Tuning a nanobody against a dienelactone hydrolase domain protein

The target is a eukaryotic protein containing a dienelactone hydrolase domain, and the binder is a 113-residue nanobody. All structures and binding effects here are computed, not observed in an experiment.

Target sequence: MQKVTFGDAQIPGYECGDKSSPAVIVIQEWWGVTENIQRQALKLSEDGGFRCIVPDLYKGKLGVDVEEAHHLMTSLDWPNAKDELVECAKYLRASGSPKVGVVGFCMGGALALIAAQHADDVTCAAPFYGTPDPAICQTDKITKPVQAHFGELDNLAGFSDPDAAKKLLANLRAAGSDCELHMYPNVGHAFMNDLPAPYPDWDAREKTQGFPRFDSAQVNAAWSRLLEFFRKHLA

Starting nanobody: QVQLQESGGGLVQAGGSLRLSCAASGNISSIFDIGWYRQAPGKEREFVAAIYSNGFLVYADSVKGRFTISRDNAKNTVYLQMNSLKPEDTAVYYCASRFNIYWGQGTQVTVSS

Predicted complex (target, then binder):
């Protein structure tokens, strides 16, 4: 991906794809802008024909272990991150993209919903296993299309568990959003990650964080739905 | 709205123990992830320990092996058990909700040499 800056504050990010294509903002997990999120953005661009951008919310920092990731995530200025996503969508529209979608994972899933509420230049959102705090985002005010993806075994209560997913869907329906909820059997939090990094293997990841191991059938189903969603709403 | 209230601070001799409590009320969905932080006079606030809703635990290197974080879901309360206390642990201790959106008012811990 090519390193770019956008907005008056010269916000850093990584971009790929044709600048005249519909764009998707791809939002990081609590680890930062890792090789994994960049591979997911490249895959979305190649498979869907989208322009993709990964805004660097940590400004070049990476969480290489769980203590660092926790520190980076809890140090995030959420109102500022919202403003940076607003500027990102504006930049994409102003530089050639006719429509802008947003996808995000974990922390980035919550931020995708925040962008759907607050960024006028965002057409649709696809949150994965993350919901925002009501102090920052009123999900019952999101009228834009939303395709939400959650694992049935997700055990992060109040953030990405099945009850949080049901509450999100109810709020989106109350707002009149053209919304979908997809629940995936046998998978949990961070199920779209196809590598166990930063852990040495899937057993270590499951033992340490409590996440079920990779299930390629569920990941492929979610990917196909994501591509169809963006093709429909960014056309 | 979430409210967080710390308790259990006080004066203790070096080598002693204290147990801090962080009790939550209000919209408790944000209590599922609770972190402990501390701030000594003239220093920046620093991370101590966190517990996630699924039981995942994170500790700062400076407290590993001495401090234990735990949760009682029935009481909506998170505890910080502090053993082998050192004068360097003297600080105001705060608890914070998921993403550090809501903070308690703090409880003073003073460790005398």
């Amino acid at each position: 991906m090519q390193k770019v800056t956008f907005g008056d504050a010269q916000i850093p990010g990584y971009e790929c794809g044709d600048k005249s294509s519909p764009a998707v903002i791809v939002i990081q997990e609590w680890w930062g802008v890792t090789e994994n999120i960049q591979r997911q953005a490249l895959k979305l661009s190649e498979d869907g024909g989208f322009r993709c951008i990964v805004p660097d919310l940590y400004k070049g920092k990476l969480g290489v272990d769980v203590e660092e990731a926790h520190h980076l995530m809890t140090s995030l200025d959420w109102p500022n991150a919202k403003d940076e996503l607003v500027e990102c969508a504006k930049y994409l529209r102003a530089s050639g993209s006719p429509k802008v979608g947003v996808v995000g994972f974990c922390m980035g899933g919550a931020l995708a919903l925040i962008a759907a509420q607050h960024a006028d230049d965002v057409t649709c959102a696809a949150p994965f296993y993350g919901t925002p705090d009501p102090a920052i985002c009123q999900t019952d005010k999101i009228t834009k299309p939303v395709q939400a993806h959650f694992g049935e075994l997700d055990n992060l209560a109040g953030f990405s568990d099945p009850d949080a997913a049901k509450k999100l869907l109810a709020n989106l329906r109350a707002a009149g959003s053209d919304c979908e909820l997809h629940m995936y059997p046998n998978v949990g939090h961070a199920f779209m990650n196809d590598l166990p990094a930063p852990y040495p293997d899937w057993d270590a990841r499951e033992k340490t964080q409590g996440f079920p191991r990779f299930d390629s059938a569920q990941v492929n189903a979610a990917w196909s739905r994501l591509l169809e969603f963006f093709r429909k709403h960014l056309a | 709205q979430v409210q967080l209230q710390e308790s259990g601070g006080g004066l203790v001799q070096a080598g002693g123990s204290l147990r801090l409590s962080c009790a939550a009320s209000g919209n408790i969905s944000s209590i599922f992830d609770i972190g402990w932080y501390r701030q000594a006079p003239g220093k920046e606030r620093e991370f101590v320990a966190a517990i996630y809703s699924n039981g995942f635990l994170v500790y700062a290197d400076s407290v590993k092996g001495r401090f234990t974080i735990s949760r009682d879901n029935a009481k909506n309360t998170v505890y910080l058990q502090m053993n082998s206390l050192k004068p360097e642990d003297t600080a105001v201790y705060y608890c914070a909700s998921r993403f550090n959106i809501y903070w308690g008012q703090g409880t003073q811990v003073t460790v005398s040499s």

The site spans a target helix bearing Val66, Glu67, His70 and Met73, plus loops around Trp30, Asp133 and Asn155 to Phe159. Numbering runs sequentially along each chain, without an antibody scheme. Each round adds mutations to the parent, the best design so far.

Round 1 tries S30K+A50L+S53T. In the nanobody, Ser30 grazes target Asp133, Ala50 rests on target His70, and Ser53 lies against target Leu156 and Ala157, hydrogen bonding to the latter's backbone. The combination is predicted to hurt binding badly. No reliable binding mode emerges, so crowding from the larger side chains is only a guess.

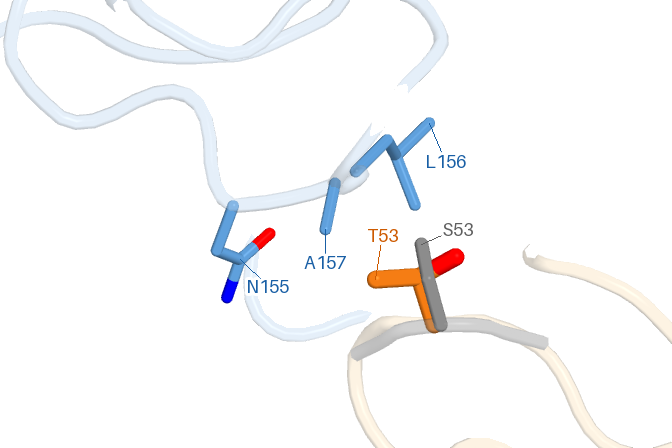
S53T overlaid on the parent's pose near target Asn155, Leu156 and Ala157, with the old side chain gray, the new one orange and the target blue. In every panel, a dashed line is a polar contact in that particular model; the text follows the consensus of the predictions, so the two can differ.

Round 2 tries S53Y+Y59H+R98K. Ser53 sits as before, Tyr59 brushes target Glu67, and Arg98 touches target Phe159 and hydrogen bonds to the Gly158 backbone. When these enter the parent, modelled binding is greatly weakened. Again the placement is uncertain. Both variants enlarge Ser53, hinting that room there is tight.

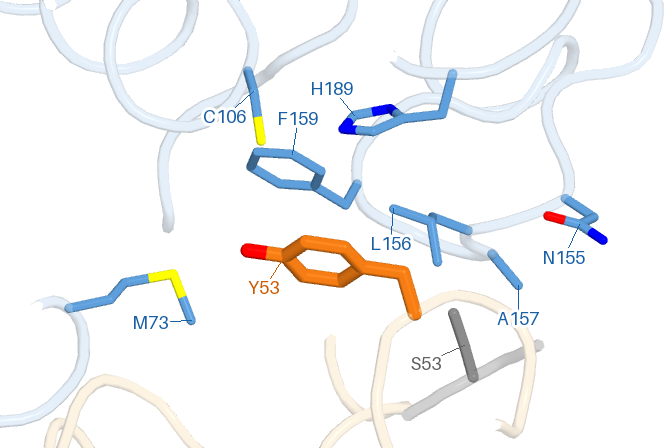
S53Y overlaid on the parent's pose near target Leu156, Ala157 and Phe159.

Round 3 tries I34T+F56L+V58L. Ile34 has no steady contact, Phe56 touches target Val66, Thr208 and Gln209, and Val58 meets target Glu67. This variant is predicted to be much the stronger binder and becomes the parent. Thr34 stays off the target and Leu56 keeps only Val66, but Leu58 spans Val66, Glu67 and His70. Nanobody Arg98 also gains a salt bridge to target Asp133. Leucine's longer reach along the helix may help, though no mutation is tested alone.

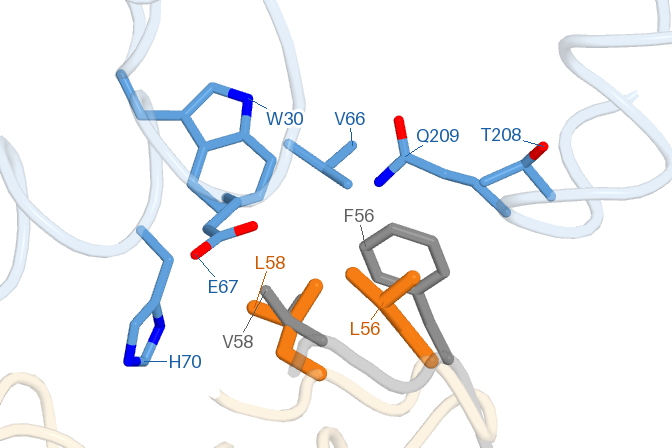
F56L+V58L beside target Val66, Glu67, His70, Thr208 and Gln209.

Round 4 tries D33I+Y52H. Asp33 has no stable partner, while Tyr52 contacts target Trp30, His70 and Met73 and hydrogen bonds to His70. The takeaway is that predicted binding improves, and both mutations carry forward. His52 keeps Trp30 and the hydrogen bond, and Ile33 lightly touches target His70 and Met73. Removing a charge beside this largely nonpolar patch could outweigh the smaller ring.

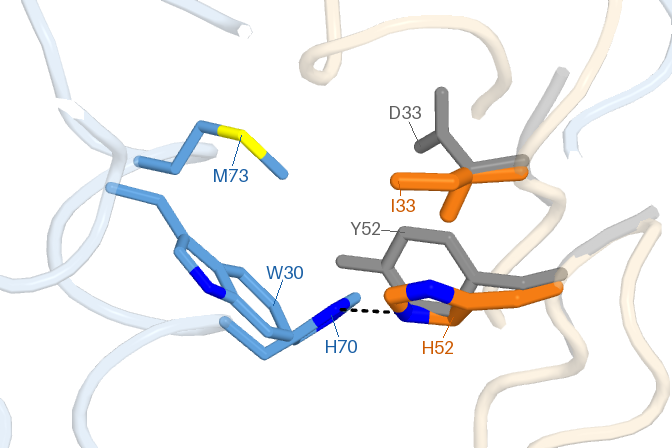
D33I+Y52H near target Trp30, His70 and Met73.

Round 5 tries N54H+L56S. Asn54 nestles against target Asn155 and Leu156 and hydrogen bonds to the Gln209 backbone, while Leu56 touches target Val66. Predicted affinity falls steeply relative to the parent. The model cannot place this variant with confidence, but losing a well-fitted amide or a hydrophobic contact could be responsible.

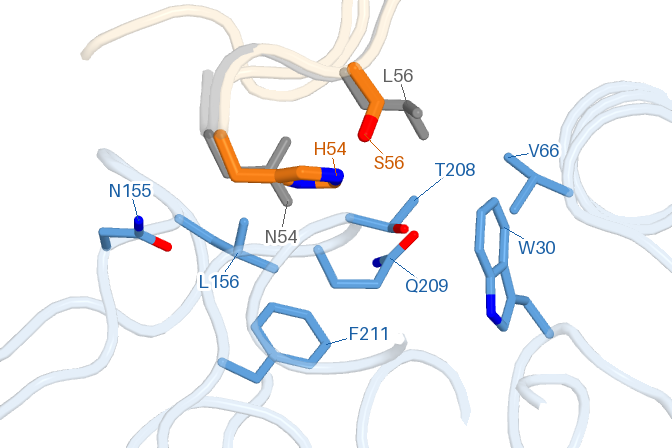
N54H+L56S near target Val66, Asn155, Leu156 and Gln209.

Round 6 tries S29T+F99Y. Ser29 skims target Gly158 and Lys167, and Phe99 sits against target Met73, Trp78 and Phe159. The computed effect is about neutral, so the parent stays. Thr29 has no steady contact, while Tyr99 keeps all three partners and adds target Thr74. The patch seems to accept either aromatic ring.

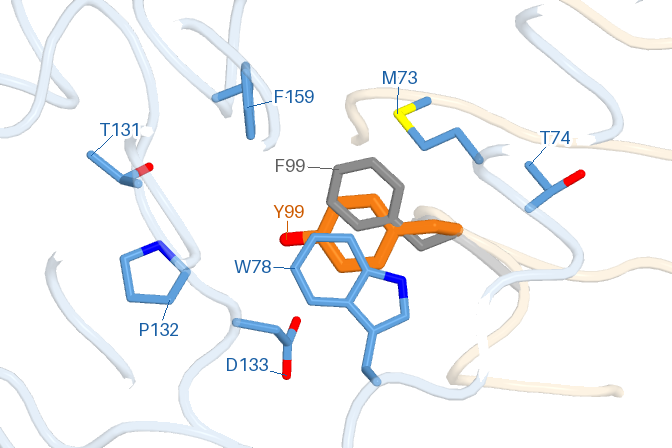
F99Y among target Met73, Thr74, Trp78 and Phe159.

Round 7 tries S29Q+S53Y+N54L. Ser29 lies at the rim, while Ser53 and Asn54 hydrogen bond to the target backbone at Ala157 and Gln209. The set is predicted to hurt binding severely. No dependable pose results. Leucine's side chain cannot hydrogen bond and tyrosine is far bulkier than serine, so this CDR2 turn may need its compact polar residues.

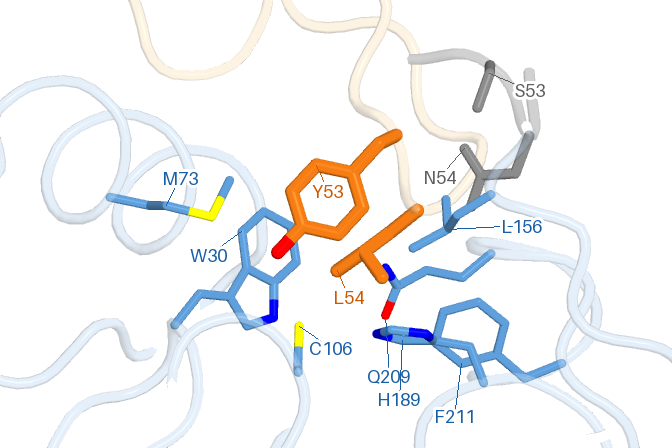
S53Y+N54L overlaid on the parent's pose near target Trp30, Leu156 and Gln209.

Round 8 tries S30E+Y102Q. Ser30 grazes target Asp133 and Gly158, and Tyr102 both leans on and hydrogen bonds to Asp133. With these introduced, predicted binding is much weakened. Glu30 only brushes target Ala157, Gly158 and Lys167, Gln102 loses steady contact, and nanobody Arg98 loses its salt bridge. Releasing Asp133 is the likely cost.

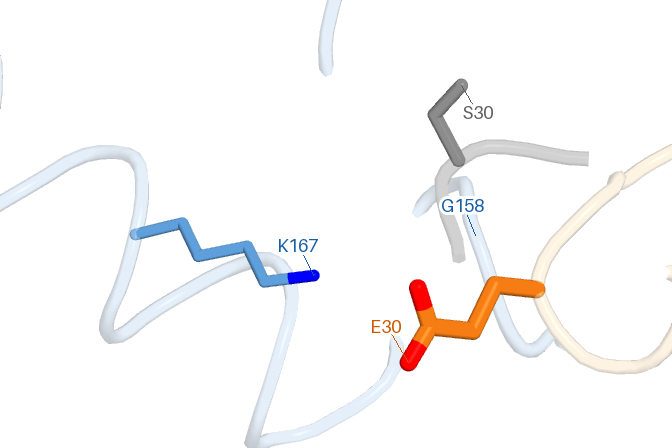
S30E near target Gly158 and Lys167, with the old binder overlaid on the new pose.

Round 9 tries L56I+L58I. Leu56 touches target Val66, and Leu58 covers Val66, Glu67 and His70. This variant is the weaker binder in the model. Ile56 adds target Gln209, but Ile58 loses Val66. Since these side chains are isomers, shape probably matters: branching near the backbone may fit the helix less well.

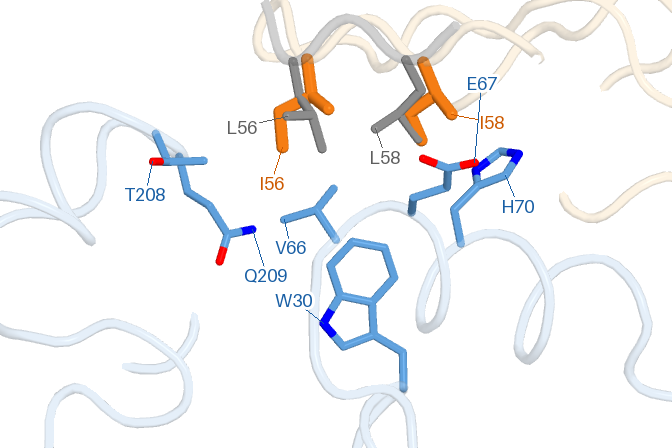
L56I+L58I beside target Val66, Glu67, His70 and Gln209.

Round 10 tries I28V+H52Y+R98K. Ile28 has no steady contact, and His52 touches target Trp30 and hydrogen bonds to His70. Arg98 pairs with target Asp133 and bonds to the Thr131 and Gly158 backbones. Here predicted binding improves, giving a new parent. Val28 stays clear, Tyr52 regains close contact with target His70 and Met73, and Lys98 keeps the salt bridge without the backbone bonds. The restored ring may be the gain, which would point to Ile33 in round 4. R98K also now looks an unlikely sole culprit in round 2.

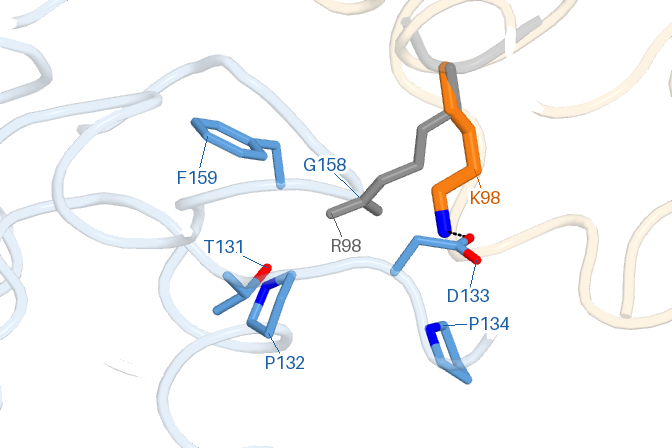
R98K near target Thr131, Asp133 and Gly158.

Round 11 tries S29Q+S30Y+Y52F. Ser29 now hydrogen bonds to target Lys167, Ser30 skims Gly158, and Tyr52 holds Trp30, His70 and Met73. Computed affinity falls. Tyr30 reaches target Pro134, but Gln29 drops the Lys167 bond, and Phe52 loses Met73 and, lacking a hydroxyl, the His70 bond. Those missing hydrogen bonds plausibly explain the decline.

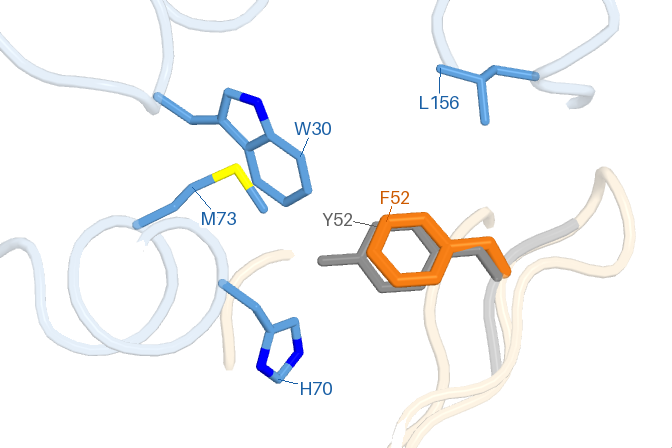
Y52F beside target Trp30, His70 and Met73.

Round 12 tries S30N+F32V+L58M. Ser30 grazes target Gly158, Phe32 rests on Gly158 and Phe159, and Leu58 lies along the target helix. The predicted effect is unfavorable. Asn30 changes little, Val32 trades Gly158 for target Leu156, and Met58 adds target Trp30. The contacts give no clear explanation, though valine offers less surface than a ring.

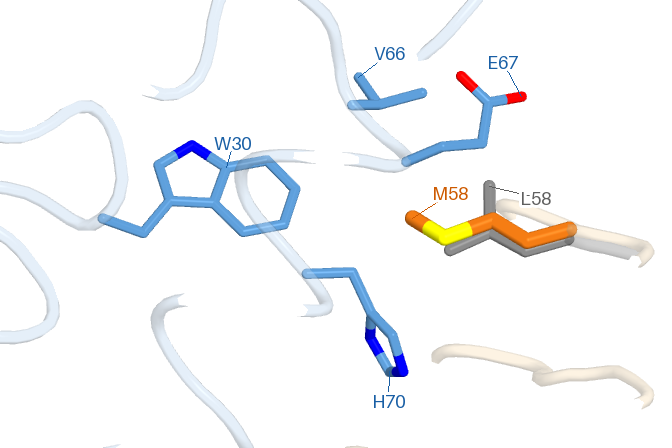
L58M beside target Trp30, Val66, Glu67 and His70.

Round 13 tries Y52L+F99I. Tyr52 and Phe99 flank target Met73, the first also meeting Trp30 and His70, the second Trp78 and Phe159. The pair is predicted to hurt binding greatly. Leu52 loses all its partners and merely brushes target Leu156, while Ile99 loses Phe159. Aliphatic side chains apparently cannot cover what the rings did.

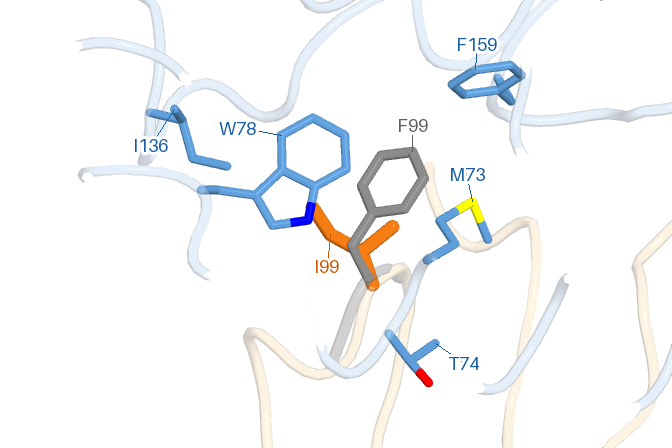
F99I among target Met73, Trp78 and Phe159.

Round 14 tries F99H+N100L+Y102F. Phe99 occupies its hydrophobic patch, Asn100 touches target Thr74, and Tyr102 hydrogen bonds to target Asp133. With these in the parent, modelled binding is sharply weakened. Leu100 keeps Thr74, but His99 loses target Phe159 and Phe102 only grazes Asp133. Both the smaller ring and the missing hydroxyl may contribute.

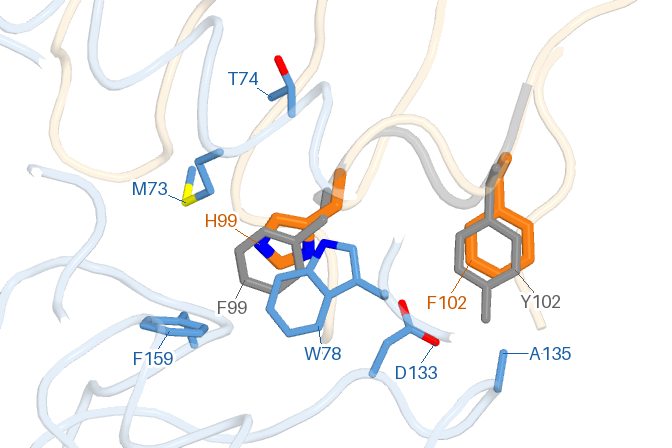
F99H+Y102F near target Met73, Trp78, Asp133 and Phe159.

The best design is the round 10 variant, carrying I28V+D33I+I34T+F56L+V58L+R98K. It has a confidently modelled interface and is predicted to bind far better than the start.

Final nanobody: QVQLQESGGGLVQAGGSLRLSCAASGNVSSIFITGWYRQAPGKEREFVAAIYSNGLLLYADSVKGRFTISRDNAKNTVYLQMNSLKPEDTAVYYCASKFNIYWGQGTQVTVSS

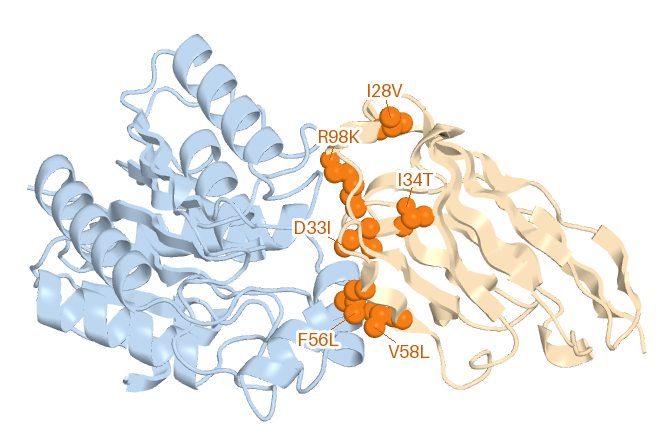
The final complex, with the target pale blue, the nanobody pale orange and side chains that differ from the start as orange spheres.

Because mutations came in groups, the preferences at single positions are inferences. The predictions favor aromatic rings on the target's hydrophobic patches: nanobody Tyr52 against Trp30, His70 and Met73, phenylalanine or tyrosine at 99 against Met73, Trp78 and Phe159, and Phe32 against Gly158 and Phe159. Leucine at 58 suits the target helix, and the best design also has Leu56 and an uncharged residue at 33.

On the polar side, they favor a positive charge at 98 and the Tyr102 hydroxyl for target Asp133, plus compact Ser53 and Asn54 for the target backbone. The changes to avoid are bulk at 53 or 54, isoleucine at 56 and 58 together, aliphatic replacements for the rings, and loss of the hydrogen bonds to target His70 and Asp133.